# Shaping an antibody Fv around a leucine on a DUF3783 domain

A leucine on a helix, flanked by another leucine and a methionine, marks this site on the target, a DUF3783 domain-containing protein from Bacillota. Polar and charged side chains lie further along the same helix.

Target sequence: MNAKLIIYRKEKIQNYESLKQLCLLMNIEIILLNEQMTQNKVKDILNKKIKKTKKNNLEAAVVVFSNVASLQMDQILSKLKNNSTLCLKAVVTATNYNWTFEKLVLHLLEEYQKNK

Starting antibody Fv: VH: DVQLQESGPSLVKPSQTLSLTCSVTGDSVSRNEWSWIRKFPGNRLEYMGYVSDSGSTSYNPSLKSRISITRDTSKNQYYLDLNSVTTEDTATYYCANYALDYWGQGTLVTVSA VL: DIVLTQSPATLSVTPGNSVSLSCRASQSGNLVMHWYQQKSHESPRLLIKAANQRMSGIPSRFSGSGSGTDFTLSINSVETEDFGMYFCQQYYDGGSTFGGGTKLEIK

Predicted complex (target, then binder):
Amino acid sequence: MNAKLIIYRKEKIQNYESLKQLCLLMNIEIILLNEQMTQNKVKDILNKKIKKTKKNNLEAAVVVFSNVASLQMDQILSKLKNNSTLCLKAVVTATNYNWTFEKLVLHLLEEYQKNK
Amino acid sequence: DVQLQESGPSLVKPSQTLSLTCSVTGDSVSRNEWSWIRKFPGNRLEYMGYVSDSGSTSYNPSLKSRISITRDTSKNQYYLDLNSVTTEDTATYYCANYALDYWGQGTLVTVSA
Amino acid sequence: DIVLTQSPATLSVTPGNSVSLSCRASQSGNLVMHWYQQKSHESPRLLIKAANQRMSGIPSRFSGSGSGTDFTLSINSVETEDFGMYFCQQYYDGGSTFGGGTKLEIK
């Protein structure tokens, strides 16, 4: 029921402060990940059961949408437009809900490379 | 539970500075963003501006030359200063968080000679 | 600045009937629209966030809809405690404005 946004590497998102304000206004919770959290499962991140894991520095900013309505997603995507560094985006699905965040990101990078 | 309370003078003379304090309990002024709103006679609401969690500010353009919003994180308070007031600044002033889901009770400030 | 025009200015209704309150923005865009109720001698109360998200504790008879420039607050089966002022508010690009309000009163 609660809309959430998982953000990895917020420092690589130029409009992060504007994005944060937009999420607050739309009742979308931001969950921030750092390099010591990437081996948590998406489901555990969404349930705020995050454990410190081995440090792993993934090379892209990542934004993952959970239970976000399409109109709201479009507003958030507009804040991410023209980001100077690669920003990968995903929606939580029944399939990726049980993946580690790292696996999700590697999957997104594979898809990005395929469509380059 | 977050609570906000306005305090300050109820009467200010024209050309003076209107100064109000918002005391915040149940949340930290340093970790969130905080707004000032006013309601004129006749039920018109005006968004005045906010101070961010980093201390930066954003002001209504119609007030930008006269308004200052500041904070004191050690007292868990934030402030409104409105310079060079006129009778048109008579209003009920509210403090609130940025998303406006928590409001103070409001304080009526009258500007009169 | 984005001007919000609320209509009607006053709406008289018999309890049990349903009403719709209109808020129209002077410009389209990615507006975030909120709706507030304000009763006499009270602070405004946030009813609806982001056009259609009812706040916790707000009765299900309240709902919001709309996008672009046209937004609506609906109250199904108005109750006596619902009388008062209703305001829309928009946020865009760091700024915010309020509509002029609709007074909901007993017929």
């Amino acid at each position: 029921m609660n809309a959430k946004l998982i953000i990895y590497r917020k420092e690589k998102i130029q409009n992060y402060e504007s994005l944060k304000q937009l999420c607050l206004l739309m009742n979308i919770e931001i969950i921030l990940l750092n390099e010591q959290m990437t081996q948590n499962k998406v489901k555990d991140i969404l349930n705020k059961k995050i454990k410190k894991t081995k440090k792993n520095n993934l090379e892209a900013a990542v934004v993952v949408f959970s239970n976000v309505a399409s109109l709201q997603m479009d507003q958030i995507l507009s804040k991410l437009k023209n980001n100077s560094t690669l920003c990968l985006k995903a929606v939580v699905t029944a399939t990726n809900y049980n993946w580690t965040f790292e696996k999700l990101v590697l999957h997104l990078l594979e898809e990005y490379q395929k469509n380059k | 539970d977050v609570q906000l309370q306005e305090s300050g003078p109820s009467l200010v003379k024209p050309s003076q500075t209107l100064s109000l304090t918002c005391s915040v309990t149940g949340d930290s002024v340093s970790r969130n963003e905080w707004s000032w709103i006013r309601k004129f006679p006749g039920n018109r609401l005006e968004y005045m501006g906010y101070v961010s969690d980093s201390g930066s500010t954003s002001y209504n353009p119609s007030l930008k030359s006269r308004i200052s919003i500041t904070r004191d994180t050690s007292k868990n308070q934030y402030y409104l200063d409105l310079n060079s007031v006129t009778t048109e600044d008579t209003a009920t002033y509210y403090c609130a968080n940025y998303a406006l889901d928590y409001w103070g009770q409001g304080t009526l400030v009258t500007v009169s000679a | 600045d984005i001007v919000l025009t609320q209509s009607p200015a006053t709406l008289s209704v018999t309890p049990g009937n349903s009403v719709s309150l209109s808020c129209r923005a002077s410009q389209s865009g990615n507006l975030v629209m909120h709706w507030y109720q304000q009763k006499s001698h009270e602070s405004p109360r946030l009813l609806i966030k982001a056009a259609n998200q009812r706040m916790s504790g707000i009765p299900s008879r309240f709902s919001g809809s709309g996008s672009g420039t046209d937004f609506t607050l609906s109250i199904n089966s108005v109750e006596t405690e619902d009388f008062g002022m209703y305001f829309c508010q928009q946020y865009y690009d760091g700024g915010s404005t309020f509509g002029g309000g609709t007074k909901l009163e007993i017929k």

Numbering is sequential along each chain. The central leucine is target Leu25, between Leu24 and Met26, and the polar stretch includes target Glu17, Lys20 and Gln21. Every structure and outcome here is a computed prediction, untested by experiment. Each variant is built from and compared with the parent, the best design so far.

## 1. What does light-chain histidine 34 to glycine do?

Result: The mutation is predicted to destabilize the complex greatly, and the parent stays. Light-chain His34 only grazes target Leu25, yet without it no reliable binding pose emerges. So faint a contact hardly explains the loss; the histidine may also support the surrounding loops.

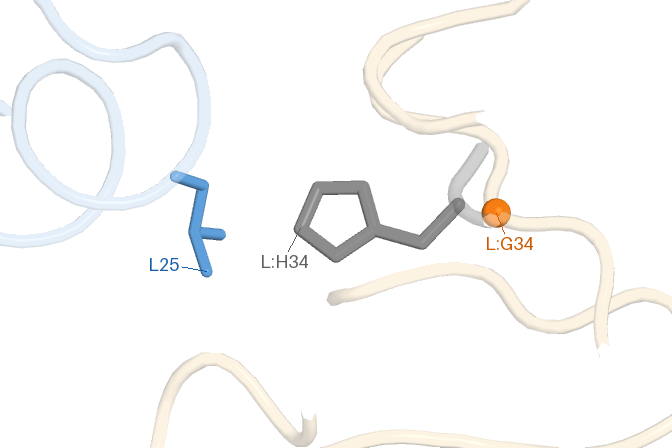
Light-chain histidine 34 to glycine beside target Leu25, with the old side chain gray, the new one orange and target residues blue. The close-ups each come from a single predicted structure, whose polar contacts are dashed; the description keeps to bonds found in a majority of the models.

## 2. How do heavy-chain tyrosine 50 to tryptophan and light-chain asparagine 30 to lysine fare?

Result: Much weaker binding is predicted, so neither is kept. In the parent, heavy-chain Tyr50 hydrogen-bonds to target Gln21, while light-chain Asn30 rests against target Gln75 and hydrogen-bonds to Ser78. The variant cannot be placed with confidence. Either larger side chain could disrupt these polar contacts.

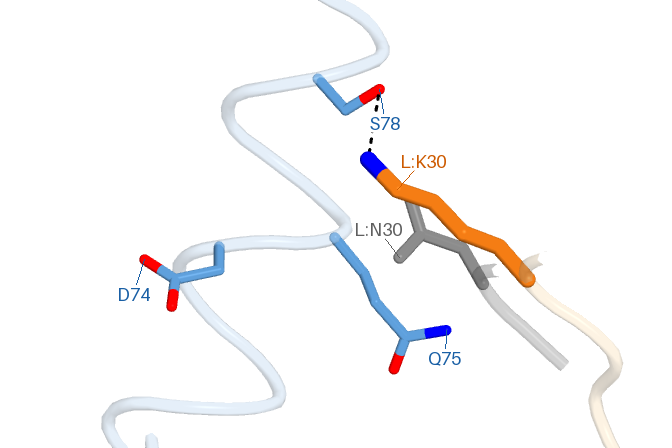
Light-chain asparagine 30 to lysine near target Asp74, Gln75 and Ser78.

## 3. What follows from heavy-chain glutamate 33 to aspartate with light-chain valine 32 to isoleucine?

Result: This variant is predicted to bind more tightly and becomes the parent. Heavy-chain Asp33 keeps the hydrogen bond to target Gln21 and adds a salt bridge to Lys20, though it remains near the like-charged Glu17. Light-chain Ile32, one carbon larger than valine, extends its hydrophobic contact from target Leu25 and Met26 to Leu22.

Elsewhere, heavy-chain Tyr50 now leans on target Gln21, and light-chain Asn30 loses its bond to target Ser78. Both mutations plausibly help, but their shares are unknown.

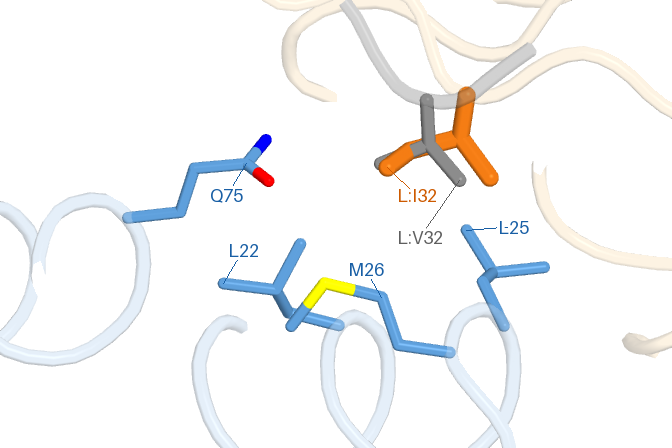
Light-chain valine 32 to isoleucine among target Leu22, Leu25, Met26 and Gln75.

## 4. What about heavy-chain tyrosine 98 to glutamine plus light-chain glutamine 53 to valine?

Result: The pair is predicted to destabilize the complex severely and is dropped. Heavy-chain Tyr98 lies against target Gln21 and Leu25, and light-chain Gln53 hydrogen-bonds to the backbone of target Met26. The variant has no dependable pose. Losing the ring, losing the bond that valine's side chain cannot make, or both could be responsible.

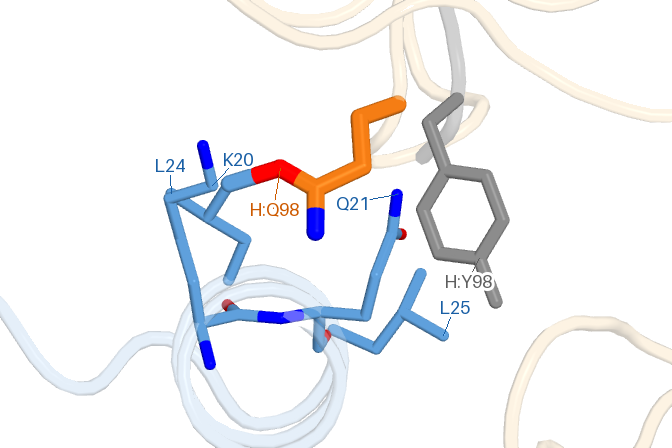
Heavy-chain tyrosine 98 to glutamine near target Lys20, Gln21, Leu24 and Leu25.

## 5. How does the heavy chain take aspartate 33 to glutamine and tyrosine 98 to histidine?

Result: Predicted binding is far weaker, leaving the parent in place. Again the pose is uncertain. Neutral glutamine cannot reproduce the salt bridge to target Lys20, and histidine offers target Leu25 a smaller, more polar ring. Neither mutation can be blamed individually.

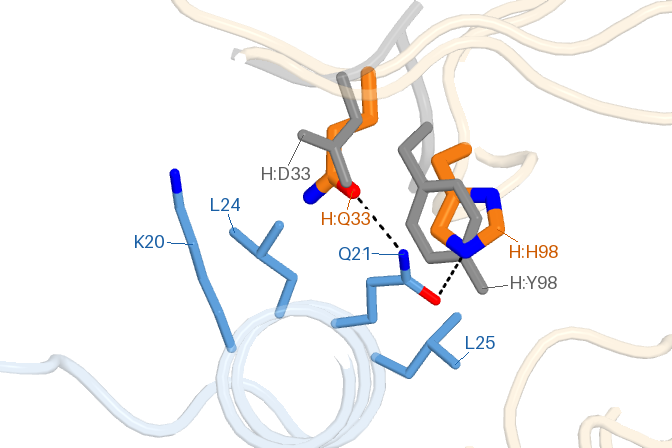
Heavy-chain aspartate 33 to glutamine and tyrosine 98 to histidine near target Lys20, Gln21, Leu24 and Leu25.

## 6. What comes of heavy-chain serine 54 to glycine with light-chain tyrosine 91 to arginine?

Result: Together they are predicted to destabilize the complex sharply, and both are discarded. No trustworthy pose is found. Glycine removes the hydroxyl that hydrogen-bonds to target Glu17, while arginine puts a charge where a ring covers target Leu25.

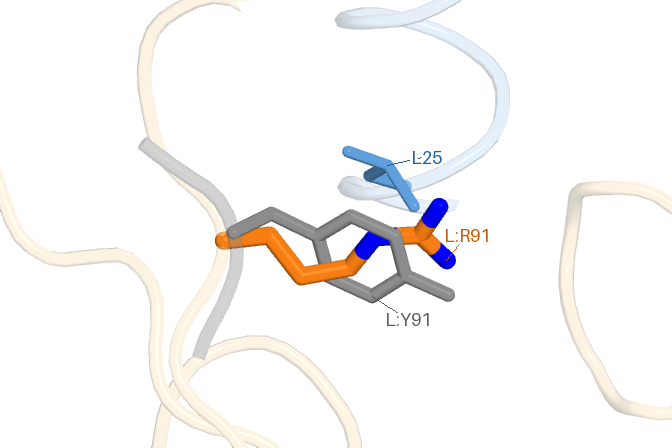
Light-chain tyrosine 91 to arginine beside target Leu25, with the variant laid onto the parent's pose.

## 7. And light-chain tyrosine 91 to arginine alone?

Result: This variant too is predicted to bind much more weakly, so the parent stands. Arginine by itself is enough to leave the pose unresolved, probably because its charged group is a poor partner for hydrophobic target Leu25. The effect of the heavy-chain Ser54 mutation remains unknown.

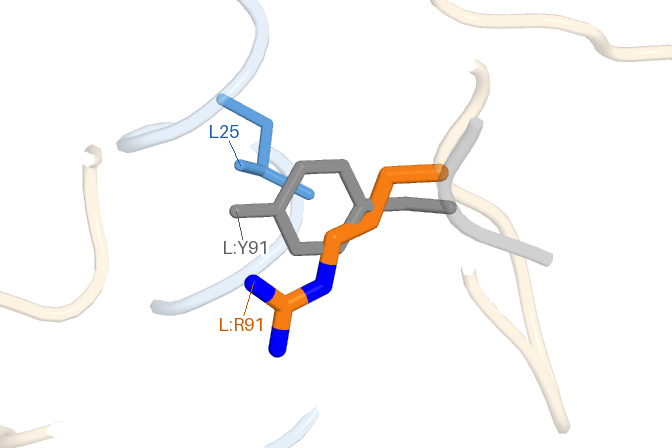
Light-chain tyrosine 91 to arginine next to target Leu25.

## 8. What happens with heavy-chain tyrosine 98 to arginine?

Result: Predicted binding is essentially unchanged, and the parent is retained. The pose shifts: heavy-chain Arg98 gives up tyrosine's contact with target Leu25, hydrogen-bonds to Gln21 and touches Leu24, while sitting near the like-charged Lys20.

Heavy-chain Asp33 and Tyr50 lose their bonds to target Gln21, but heavy-chain Arg31 and Asp53 reach target Met37 and Lys10, respectively. The gains and losses apparently balance.

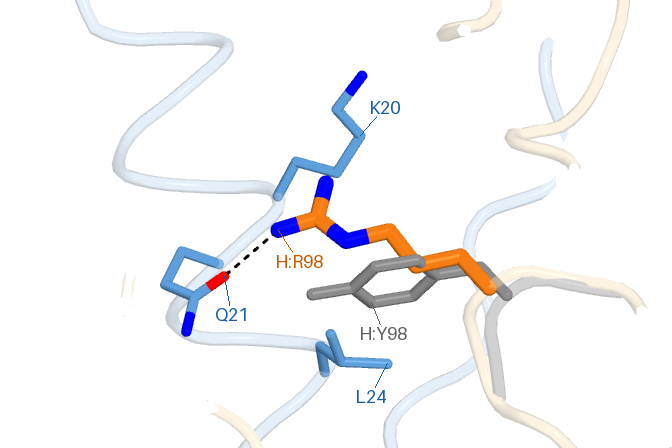
Heavy-chain tyrosine 98 to arginine near target Lys20, Gln21 and Leu24, with the parent laid onto the variant's pose.

## 9. Where do heavy-chain tyrosine 98 to phenylalanine and light-chain tyrosine 92 to asparagine lead?

Result: They are predicted to stabilize the complex, and both carry forward. Heavy-chain Phe98 keeps the contacts with target Gln21 and Leu25, and light-chain position 92 has no lasting target contact before or after. Heavy-chain Asp33 no longer sits close to target Glu17. Reduced repulsion or a less polar ring may help, but neither mutation is tested alone.

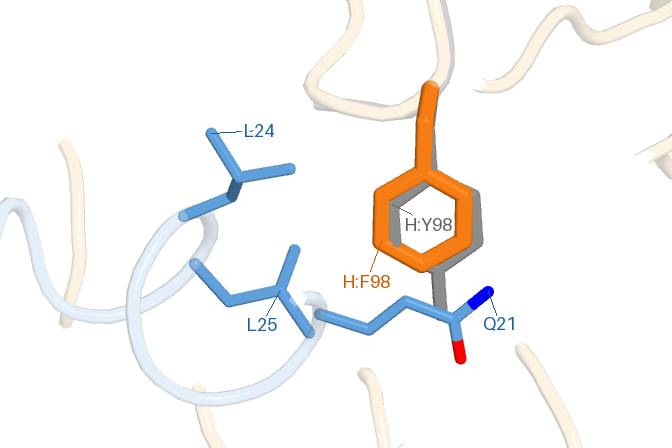
Heavy-chain tyrosine 98 to phenylalanine beside target Gln21, Leu24 and Leu25.

## 10. What does heavy-chain phenylalanine 98 to leucine change?

Result: A large drop in binding strength is predicted, so phenylalanine stays. Heavy-chain Leu98 still meets target Gln21 but trades Leu25 for Leu24, which heavy-chain Ala99 also contacts. Hydrophobicity alone seems insufficient. The ring's reach to target Leu25 probably matters in this pose, although arginine compensates for losing it in a shifted one.

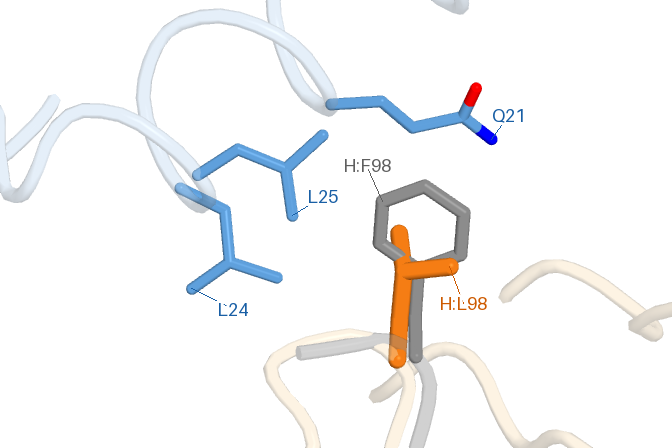
Heavy-chain phenylalanine 98 to leucine beside target Gln21, Leu24 and Leu25.

## 11. How does heavy-chain aspartate 33 to tyrosine fare?

Result: The variant is predicted to bind more weakly and is set aside. Tyrosine hydrogen-bonds to target Glu17 and lies across Lys20, Gln21 and Leu24, but aspartate's salt bridge to Lys20 and bond to Gln21 disappear. Heavy-chain Ser52 and Ser54 also lose their bonds to target Glu17. New light-chain bonds to target Gln75 and Ser78 apparently cannot repay the damage to this polar network.

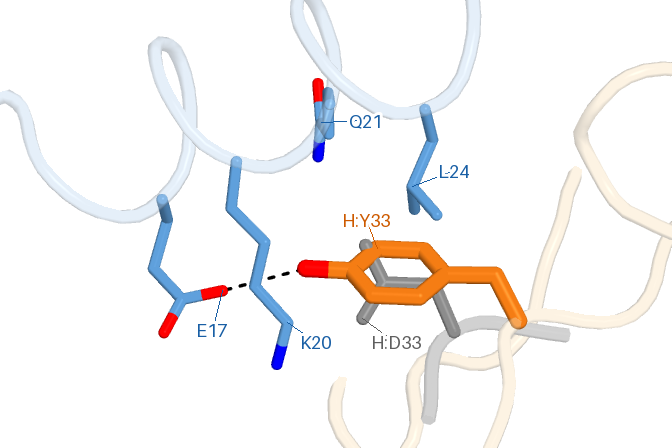
Heavy-chain aspartate 33 to tyrosine among target Glu17, Lys20, Gln21 and Leu24.

## 12. What about heavy-chain arginine 31 to glutamate with light-chain asparagine 30 to glycine?

Result: The complex's predicted stability stays about the same, and neither is adopted. Heavy-chain position 31 makes no consistent target contact with either charge. Light-chain Gly30 merely brushes target Gln75, where asparagine rests more fully. Both side chains look peripheral, unless their effects cancel.

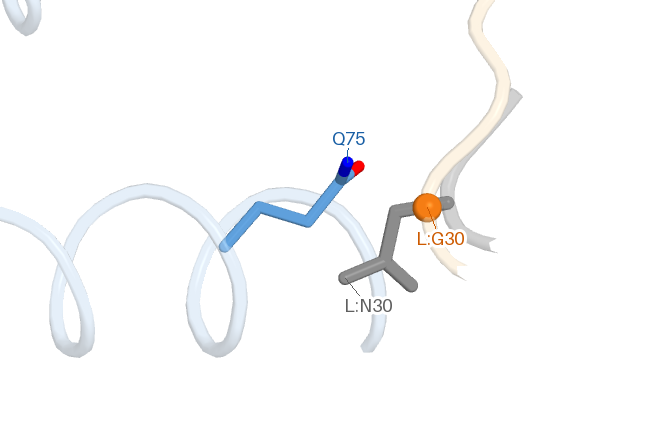
Light-chain asparagine 30 to glycine near target Gln75.

## 13. How does the light chain take glutamine 53 to tyrosine and tyrosine 91 to valine?

Result: These mutations are predicted to destabilize the complex strongly, so the parent remains. Light-chain Tyr53 leans on target Asn27, replacing hydrogen bonds to that residue and the Met26 backbone. Light-chain Val91 still touches target Leu25, but with a smaller side chain.

Further away, heavy-chain Asp33 loses its salt bridge to target Lys20, and heavy-chain Ser54 its bond to target Glu17. Either mutation may unsettle the wider interface.

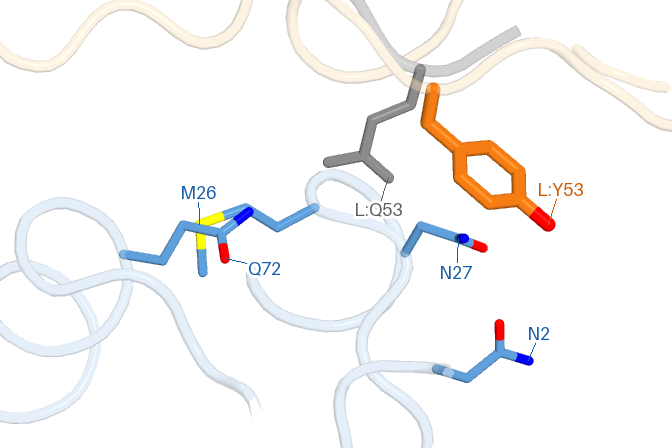
Light-chain glutamine 53 to tyrosine near target Met26, Asn27 and Gln72.

## 14. What does light-chain tyrosine 91 to tryptophan do?

Result: Tighter binding is predicted, making this variant the parent. Both rings contact target Leu25, and no new partner appears. Tryptophan's broader face probably covers the leucine better, which fits the poor showing of the arginine and valine variants at this position.

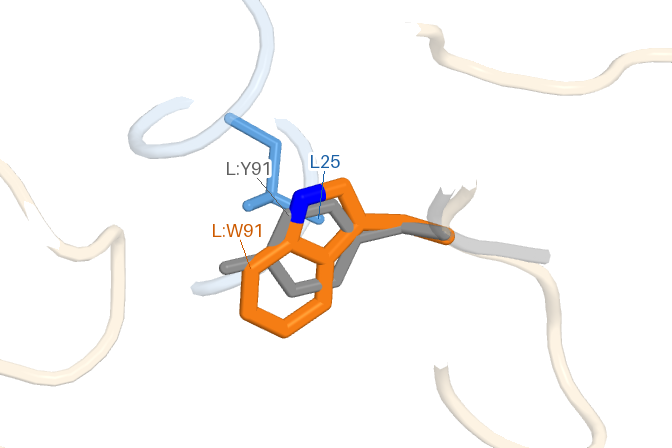
Light-chain tyrosine 91 to tryptophan beside target Leu25.

## 15. What comes of heavy-chain serine 58 to glycine?

Result: The mutation is predicted to stabilize the complex and is kept. Neither residue holds a persistent contact with the target, so the contacts do not explain the gain. Glycine might let the adjoining CDR-H2 loop settle differently.

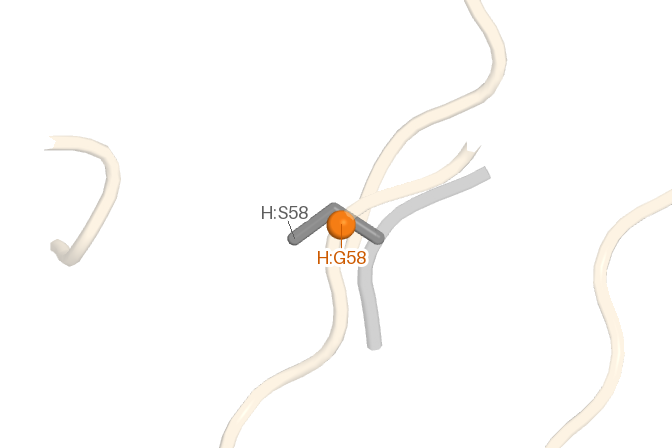
Heavy-chain serine 58 to glycine, with no target residue near enough to draw.

## What does this target want from a binder?

The best design is variant 15: VH: DVQLQESGPSLVKPSQTLSLTCSVTGDSVSRNDWSWIRKFPGNRLEYMGYVSDSGSTGYNPSLKSRISITRDTSKNQYYLDLNSVTTEDTATYYCANFALDYWGQGTLVTVSA VL: DIVLTQSPATLSVTPGNSVSLSCRASQSGNLIMHWYQQKSHESPRLLIKAANQRMSGIPSRFSGSGSGTDFTLSINSVETEDFGMYFCQQWNDGGSTFGGGTKLEIK

It carries heavy-chain Asp33, Gly58 and Phe98 with light-chain Ile32, Trp91 and Asn92. Its interface is modelled with confidence, and it is predicted to bind far more tightly than the starting Fv.

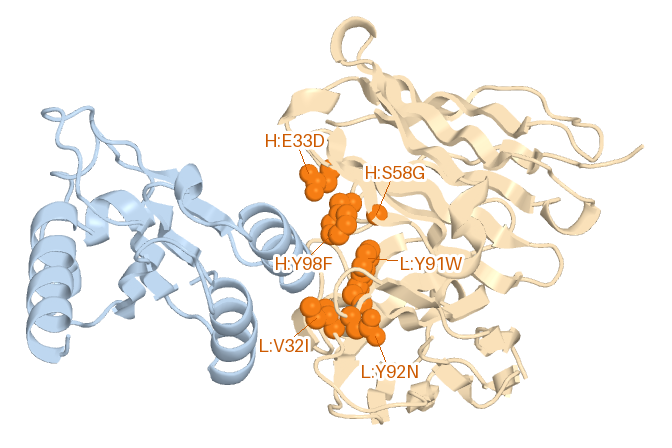
The final complex, with the target pale blue, the binder pale orange and side chains that differ from the start as orange spheres.

The predictions favor enclosing target Leu25 with broad rings at light-chain 91 and heavy-chain 98, alongside a branched hydrophobic side chain at light-chain 32. They also favor keeping light-chain His34, which in the final model touches Leu25 and hydrogen-bonds to its backbone. Nearby, light-chain Lys49 and Gln53 donate hydrogen bonds to the backbones of target Leu24 and Met26, respectively.

On the polar stretch, the favored design uses short side chains. Heavy-chain Asp33 and Asp53 pair with target Lys20, and heavy-chain Ser52, Ser54 and Ser56 hydrogen-bond to target Glu17.

The predictions argue against glycine at light-chain 34, arginine at light-chain 91, leucine at heavy-chain 98 and tyrosine at heavy-chain 33. Replacing light-chain Gln53 also looks risky, though it is only tried alongside other mutations.